# Substitutions in a minibinder against a Frankia DinB-like protein

The target was a DinB-like domain-containing protein from Frankia sp. QA3, possibly represented by just one domain.

Target sequence: MKRAQTEVEESTVEQQCSECDFDASAAGVTQVAADLGLVAGRIAEHLQALPADVVRHRPGPSTWSPIEYLGHLRESMAFHRWLVERATAEETPVIPAVDPDASVAAADYRNGDLADLLGQFERRVARLRETITQLDEGRSRRTIDLDGRVVSVALVARSALHECHHHDGDIVRAGQG

Starting binder sequence: MFFSFFSSIKDLKNPKNRPKYDLKKIIKALEYQLDWLEDDDKPAKKLVKKVLKEVKEYHEKNK

This is the structural model for those sequences.
């Protein structure tokens, strides 16, 4: 089963993804929030254009269906918002890694309602965007220790955008196969 | 990066696999996951709660 690519895609730390066109060059958090809105809209358009059976079809045994990528993104938006809020409440909180594959498997998104999941994703993106737009420069520089890797809140925000960009590509590819 | 470490909730269901993990770290990770999962994440919360309970009990017995 295809995992959330952030752990395979060291690029969320490195600014450039080796597997997609995402360039995490030092965009400010205001631009990140705007871009999140744009990519979320693009994701919704791509999913809504797919035939109902295609949206739930896994192209291969180790690849998620489009709706499973949506489910993962929906979870990822809540996680990234939580990370940002934690960093404002605690100095360099230590956060262990999460297991997105198990979470997606347990949720059974292939049997979920696409419109409901899209609504949930869009609302979670909107909440994340609100949290990001409230960041000032000081808070953007605060840090989080992610399983031994110390990253800034600004990088966390860019990582959320990268997640959406990367998995938008996965959705398009999975919809073609 | 964010997900690179924690890959084996299913593995942790089997007590024989638990000694190969830093259980304090795993418990903290599962507690945080419950904290950020929302009310409309019920299946994931159910799984995480079950594994967390089992791992905590194992850890207490095997300190």
């Amino acid at each position: 089963m295809k995992r959330a690519q952030t752990e395979v895609e060291e690029s969320t730390v490195e600014q450039q993804c080796s597997e997609c066109d995402f360039d995490a060059s030092a965009a400010g958090v205001t631009q990140v929030a705007a871009d999140l809105g744009l990519v979320a809209g693009r994701i919704a358009e791509h999913l809504q254009a797919l035939p109902a059976d295609v949206v739930r079809h896994r192209p291969g045994p180790s690849t998620w269906s489009p709706i499973e990528y949506l489910g993962h993104l929906r979870e990822s938006m809540a996680f990234h918002r939580w990370l940002v809020e934690r960093a404002t409440a605690e100095e360099t909180p230590v956060i262990p890694a999460v297991d997105p594959d198990a979470s997606v498997a347990a949720a059974d998104y292939r049997n979920g309602d696409l419109a409901d999941l899209l609504g949930q994703f869009e609302r979670r993106v909107a909440r994340l965007r609100e949290t990001i737009t409230q960041l000032d420069e000081g808070r953007s520089r605060r840090t989080i220790d992610l399983d031994g890797r110390v990253v800034s809140v600004a990088l966390v925000a860019r990582s959320a955008l990268h997640e959406c960009h990367h998995h938008d590509g996965d959705i398009v590819r999975a919809g073609q196969g | 990066m964010f997900f690179s470490f924690f890959s084996s909730i299913k593995d942790l269901k089997n007590p024989k696999n638990r000694p190969k993990y830093d259980l304090k770290k795993i418990i903290k990770a599962l507690e945080y996951q419950l904290d950020w999962l929302e009310d409309d994440d019920k299946p994931a919360k159910k799984l995480v709660k079950k594994v967390l309970k089992e791992v905590k009990e194992y850890h207490e017995k095997n300190k």

All structures were predicted, and every verdict on binding rests on computed scoring of their interfaces rather than on measurement.

## The central helix and the residues beyond it

The first candidate, p.Ser7Leu + p.Lys28Arg + p.Asp41Glu, ranked worse than the starting design, which remained the parent sequence. Binder Ser7 had grazed target Asp99, Lys28 had rested against target Pro96, and Asp41 had formed salt bridges with target Arg74 and Arg124. Both charges were conserved, so side-chain size or shape may have mattered, but the candidate could not be placed reliably on the target.

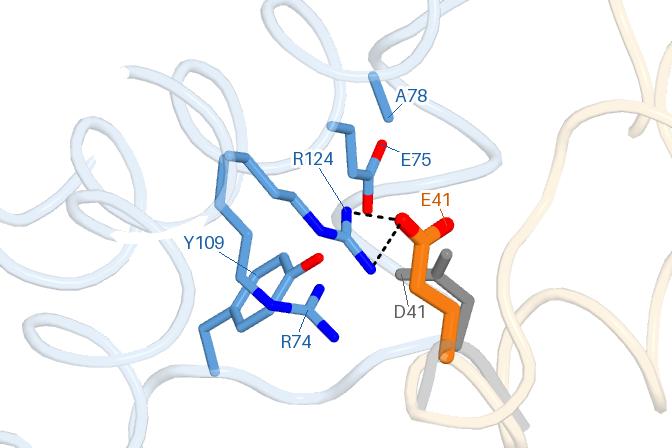
The p.Asp41Glu site with target Arg74 and Arg124, showing the old side chain in gray, the new in orange and target residues in blue. The close-ups each come from a single predicted structure, whose polar contacts are dashed; the discussion ignores those that don't recur across predictions.

With p.Ala44Ile, predicted affinity rose sharply, and this candidate became the parent sequence. Alanine, in the binder's fourth helix, had hardly reached target Ser103, whereas isoleucine lay against target Glu75, Ser103 and Ala107. The binder shifted, and its Trp36 lost contact with target Glu75. The larger, branched side chain probably filled space that a methyl group had left empty.

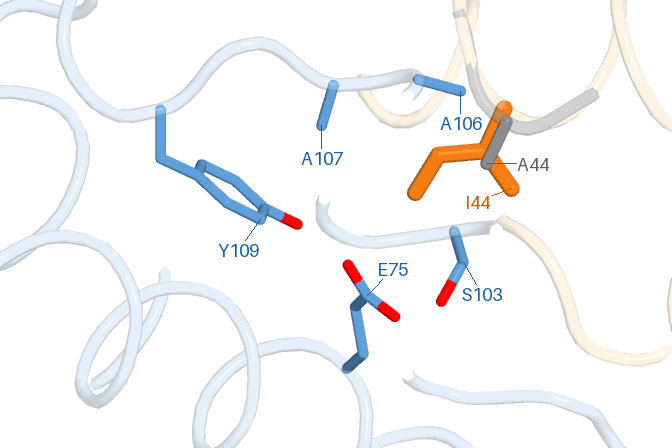
The p.Ala44Ile substitution with target Glu75, Ser103 and Ala107.

The combination p.Lys10Arg + p.Lys28Glu + p.Asp41Glu scored far below the parent sequence and was discarded. No dependable complex was predicted. Binder Lys10 had made no stable contact, so suspicion fell on the charge reversal beside target Pro96 and on the longer acid facing target Arg74 and Arg124, although neither was isolated.

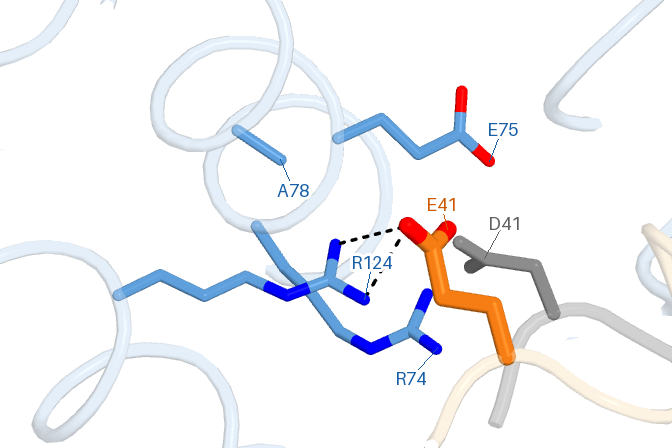
The p.Asp41Glu site with target Arg74, Glu75, Ala78 and Arg124.

Next, p.Ser4Gly + p.Lys13Gln + p.Tyr32Phe ranked far worse and was dropped. Binder Ser4 and Lys13 had made little or no contact, but Tyr32, in the central third helix, had nestled among target Trp82, Arg86, Ile95 and Pro96. Phenylalanine lacks only the hydroxyl, and with no reliable placement of the binder, the contacts left the loss unexplained.

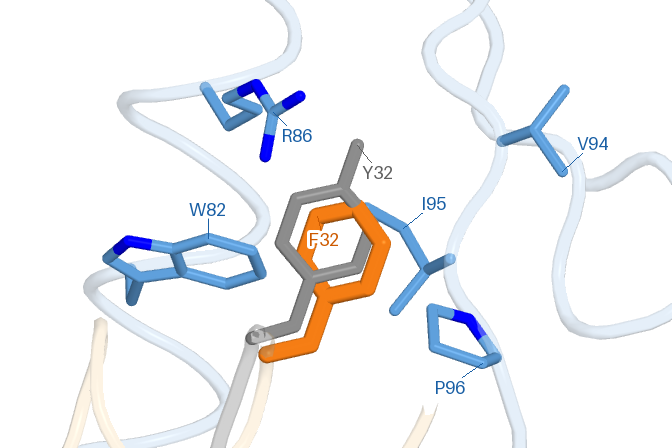
The p.Tyr32Phe site with target Trp82, Arg86, Ile95 and Pro96.

## The N-terminal segment and the acidic loop

The pair p.Phe5Ser + p.Asp40Glu was predicted to boost binding and was carried forward. Binder residue 5 gave up its contact with target Ala97. Glu40 kept the backbone hydrogen bond to target Arg74 and the salt bridges to Arg123 and Arg124, trading the Arg74 salt bridge for closer packing against Arg124. Binder Asp35 also lost its hydrogen bond to target Trp82. These changes did not obviously account for the gain.

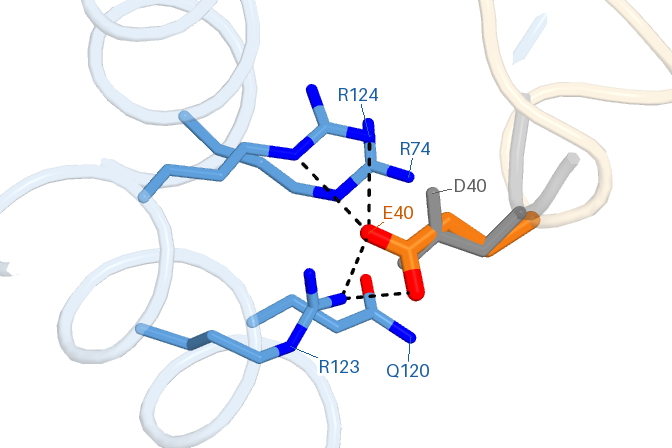
The p.Asp40Glu substitution with target Arg74, Gln120, Arg123 and Arg124.

Predicted affinity fell with p.Met1Ile + p.Phe2Thr + p.Ile44Tyr, so the parent sequence stood. Binder Met1 had touched target His72 and Pro100, and Phe2 had covered a largely hydrophobic patch of target Leu83, Leu146, Val156 and Ser159. Neither replacement held a contact. In the shifted complex, Tyr44 met target Ala102, Ser103 and Ala106, while binder Leu47 lost both alanines. Threonine was plausibly too small and polar for the patch, and tyrosine may have crowded out Leu47.

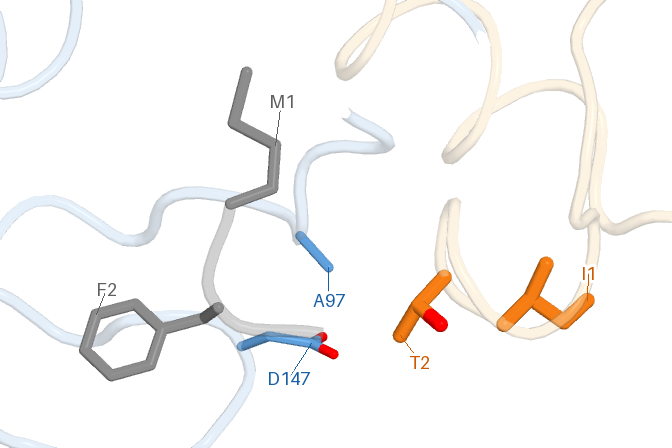
The p.Phe2Thr and p.Met1Ile substitutions with target Ala97 and Asp147, the old binder laid onto the new pose.

The candidate p.Lys10Ala + p.Lys25Ala + p.Glu40Met scored well below the parent sequence and was set aside. Binder Lys10 had only brushed target Asp99, but Lys25 had paired with target Asp147, and Glu40 with target Arg123 and Arg124. Neutral side chains cannot form these salt bridges, which may explain why no convincing complex emerged.

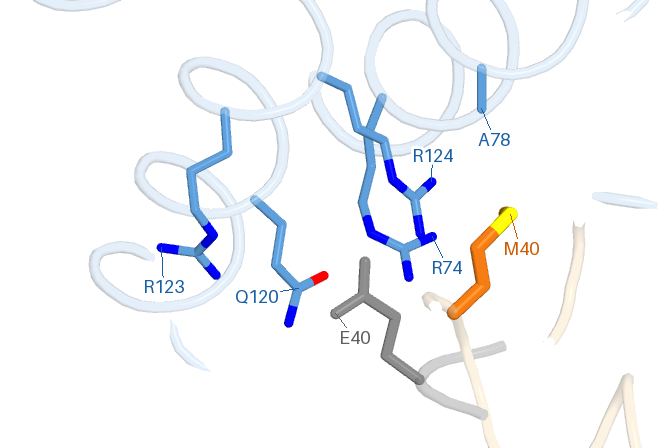
The p.Glu40Met site with target Arg74, Arg123 and Arg124.

A large drop in predicted affinity followed p.Phe3Glu + p.Ala29Asp + p.Asp41Glu, which was not retained. Binder Phe3 had skimmed target Val98, Ala29 had sat against target Pro96, and Asp41 had engaged target Arg74 and Arg124. The binder's position became uncertain, perhaps because carboxylates are costly to bury against proline and valine.

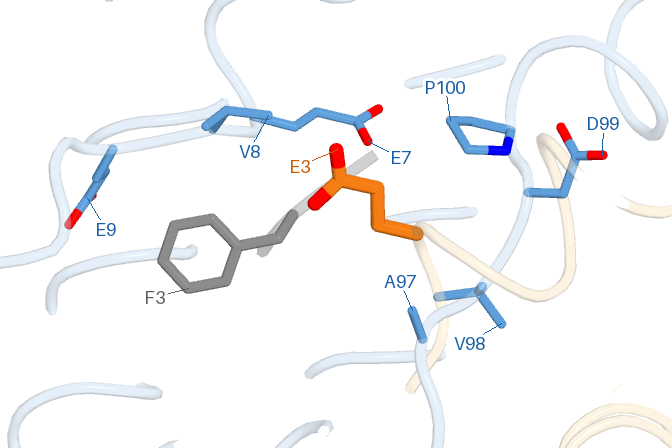
The p.Phe3Glu substitution with target Ala97, Val98, Asp99 and Pro100, the variant laid onto the earlier design's pose.

The substitutions p.Ser8Arg + p.Asp35Met + p.Pro43Ser were predicted to diminish binding greatly and were discarded. Binder Ser8 had made a backbone hydrogen bond to target Asp99, Asp35 had touched target Trp82 and paired with Arg86, and Pro43 had been peripheral. Losing the acid beside Arg86 was one possible cause, but the modelled complex was too uncertain to tell.

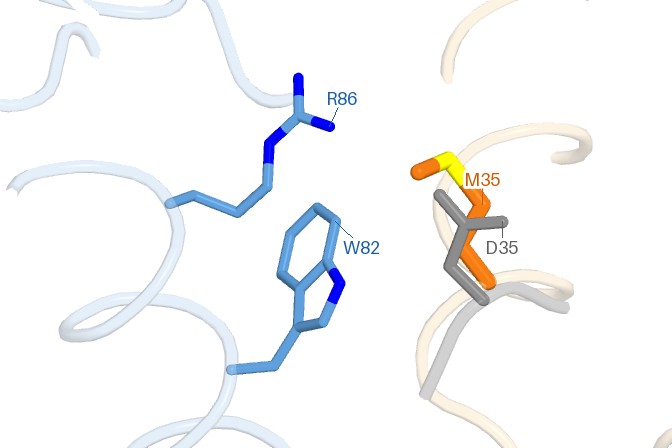
The p.Asp35Met site with target Trp82 and Arg86.

In turn, p.Ser7Ala + p.Glu40Asp + p.Pro43Lys scored above the parent sequence and replaced it. Binder residue 7 remained marginal, Asp40 recovered the salt bridge to target Arg74, and Lys43 settled against target Ala107, which proline had scarcely reached. Elsewhere, binder Phe6, Asp35 and Trp36 regained contacts with target Ala97, Trp82 and Glu75, respectively. The benefit may have come from several small adjustments together.

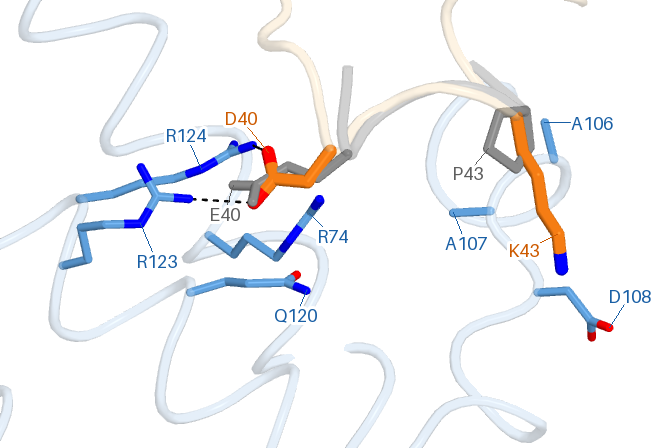
The p.Glu40Asp and p.Pro43Lys substitutions with target Arg74, Ala107, Arg123 and Arg124.

## Residues around the target's Ile95 to Asp101 loop

The candidate p.Met1Glu + p.Leu30Lys + p.Tyr32Phe ranked far worse and was left behind. Binder residue 1 exchanged a backbone hydrogen bond to target Glu163 for a hydrogen bond to His162, and residue 30 lost its faint contact with target Val98. Phe32 kept tyrosine's packing partners but could not hydrogen-bond to target Arg86, and binder Asp35 lost its bonds to target Trp82 and Arg86. Although binder Phe3 gained contacts, the pattern suggested that the hydroxyl helped organize this polar network.

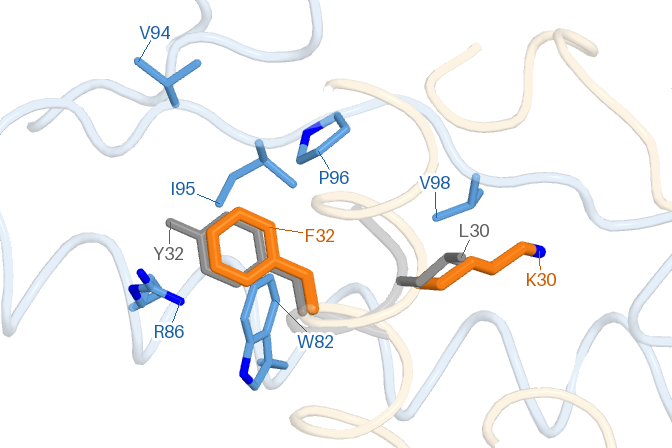
The p.Tyr32Phe and p.Leu30Lys substitutions with target Trp82, Arg86, Pro96 and Val98.

Predicted affinity rose with p.Ser4Gly + p.Ile9Leu + p.Ala29Gly, which became the parent sequence. Binder Ile9 had touched target Ala102; leucine added Pro100 and formed backbone hydrogen bonds with target Asp99 and Asp101. Both glycines made only glancing contacts, residue 29 loosening its hold on target Pro96. Binder Met1 left target Glu163 for Pro100, and Phe3 gained target Leu83 and Val151. Leucine's shape and glycine's flexibility may together have seated the N-terminal segment more closely.

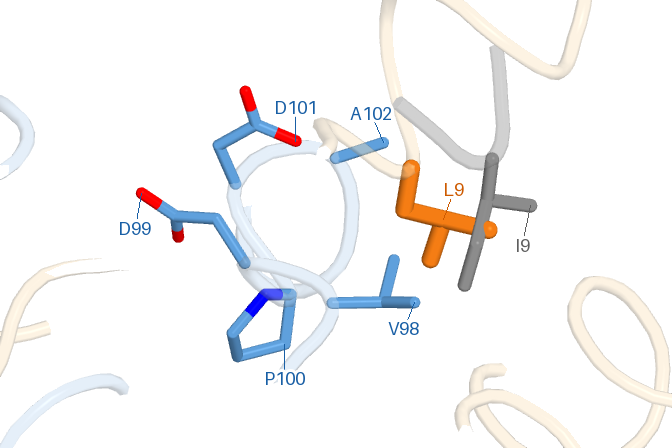
The p.Ile9Leu substitution with target Asp99, Pro100, Asp101 and Ala102.

## The arginine cluster and the hydrophobic patch

Alone, p.Asp40Glu ranked about level with the parent sequence, which was kept. Glutamate paired with target Arg123 and Arg124 instead of Arg74 and Arg124, preserving the backbone hydrogen bond to Arg74. The arginine cluster apparently accommodated either acid. This hinted that the earlier gains involving binder residue 40 owed more to the accompanying substitutions.

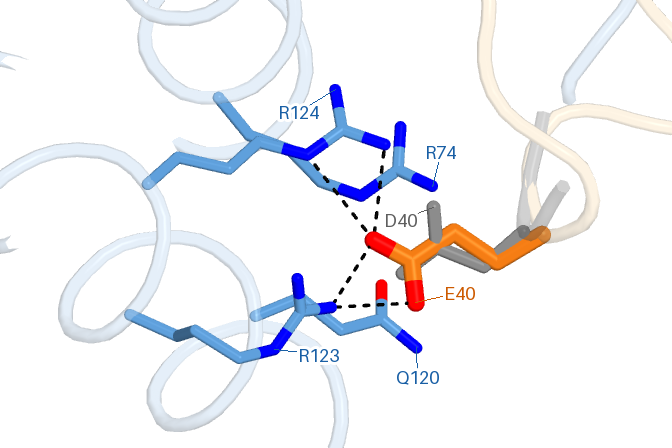
The p.Asp40Glu substitution with target Arg74, Gln120, Arg123 and Arg124.

The set p.Lys28Glu + p.Gln33Ile + p.Asp40Glu scored far below the parent sequence and was dropped. No trustworthy arrangement was predicted. Since Glu40 alone had been neutral, the other substitutions were likelier causes. Binder Lys28 had lain against target Pro96, and Gln33 had touched target Pro100 while hydrogen-bonding to the Val98 backbone, a bond that isoleucine's side chain cannot make.

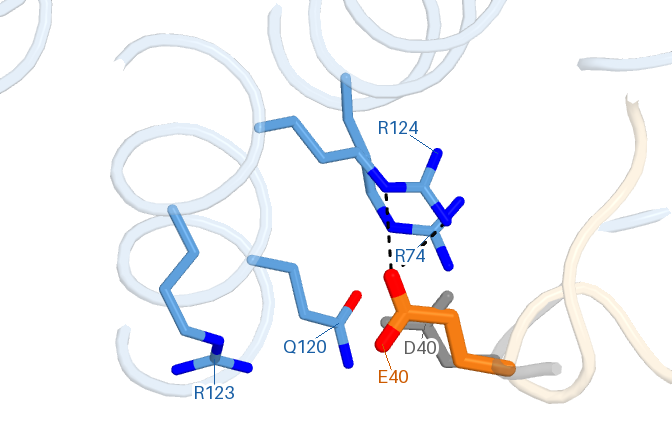
The p.Asp40Glu site with target Arg74, Arg123 and Arg124.

With p.Ser5Asn + p.Leu12Met + p.Lys13Ala, predicted affinity fell steeply, and the parent sequence stayed. Binder Ser5 had fitted along target Ala97, Val98 and Asp99, whereas asparagine only grazed Ala97 and Asp147. Binder residues 12 and 13 lost their slight contacts. As the binder shifted, its Phe2 gained target His80, Leu146 and Val156, but Phe3 lost target Leu83 and Leu146. Asparagine may have been too bulky for serine's place.

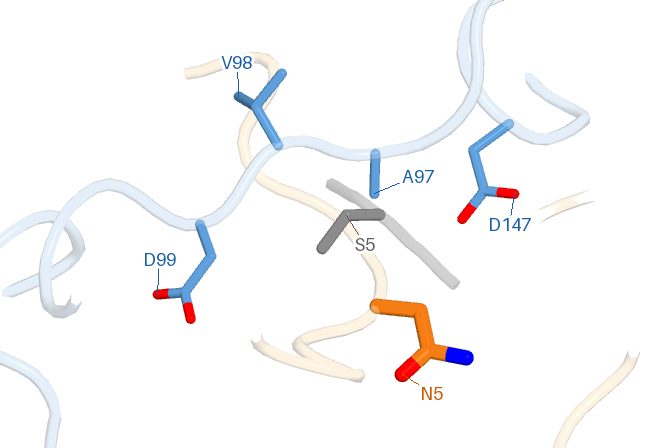
The p.Ser5Asn substitution with target Ala97, Val98, Asp99 and Asp147.

The candidate p.Met1Tyr + p.Phe3Gln + p.Asp41Glu ranked far worse and was not kept. Binder Met1 had met target Phe79 and Pro100, and Phe3 had occupied the patch formed by target His80, Leu83, Leu146, Val151, Val156 and Ser159. Polar glutamine probably suited that surface poorly. However, the binder could not be placed reliably, and the longer acid facing target Arg74 and Arg124 may also have contributed.

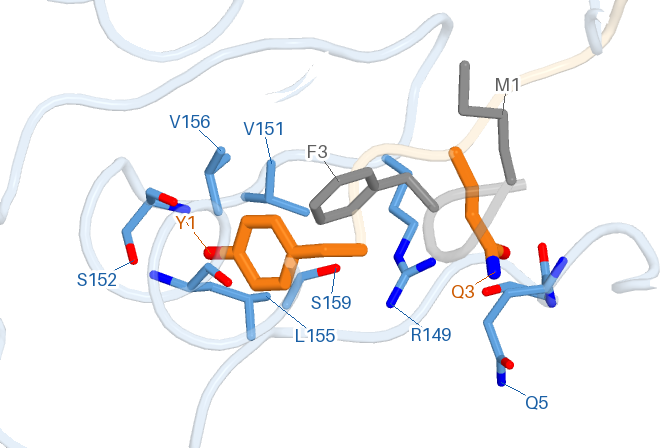
The p.Phe3Gln and p.Met1Tyr substitutions with target Val151, Leu155, Val156 and Ser159, the variant laid onto the earlier design's pose.

## What the target favors

The best design carried p.Ser4Gly + p.Phe5Ser + p.Ser7Ala + p.Ile9Leu + p.Ala29Gly + p.Pro43Lys + p.Ala44Ile. It ranked far better than the start, and its interface was predicted with confidence.

Final binder sequence: MFFGSFASLKDLKNPKNRPKYDLKKIIKGLEYQLDWLEDDDKKIKKLVKKVLKEVKEYHEKNK

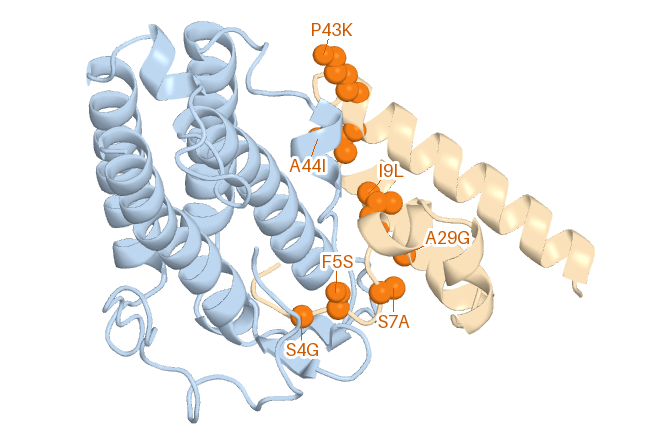
The final complex, with the target in pale blue, the binder in pale orange and side chains that differ from the start as orange spheres.

The predictions favored a branched hydrophobic residue at binder position 44, against target Glu75, Ser103 and Ala107; isoleucine there gave the only gain traced to a single substitution. They also favored phenylalanines at binder positions 2 and 3 over the patch around target Leu155 and Val156, with a small Ser5 and the backbone around Leu9 following the target's loop. In the central helix, binder Tyr32 and Asp35 supplied polar groups beside target Arg86 and Trp82, and Gln33 bonded to the target's Val98 backbone. Binder Trp36, never varied, covered target Ala78, Phe79 and Trp82. Charges were complementary: binder Glu38, Asp40 and Asp41 faced the target's arginines, with either acid acceptable at 40, and binder Lys25 paired with target Asp147.

The predictions argued against polar replacements for the binder's N-terminal phenylalanines, acids at 28 or 29, removal of the Tyr32 hydroxyl, neutral residues at 25, 35 or 40, and tyrosine at 44. Every candidate with glutamate at 41 also ranked worse. Each of these warnings came from combined substitutions, so none established the cost of one residue alone.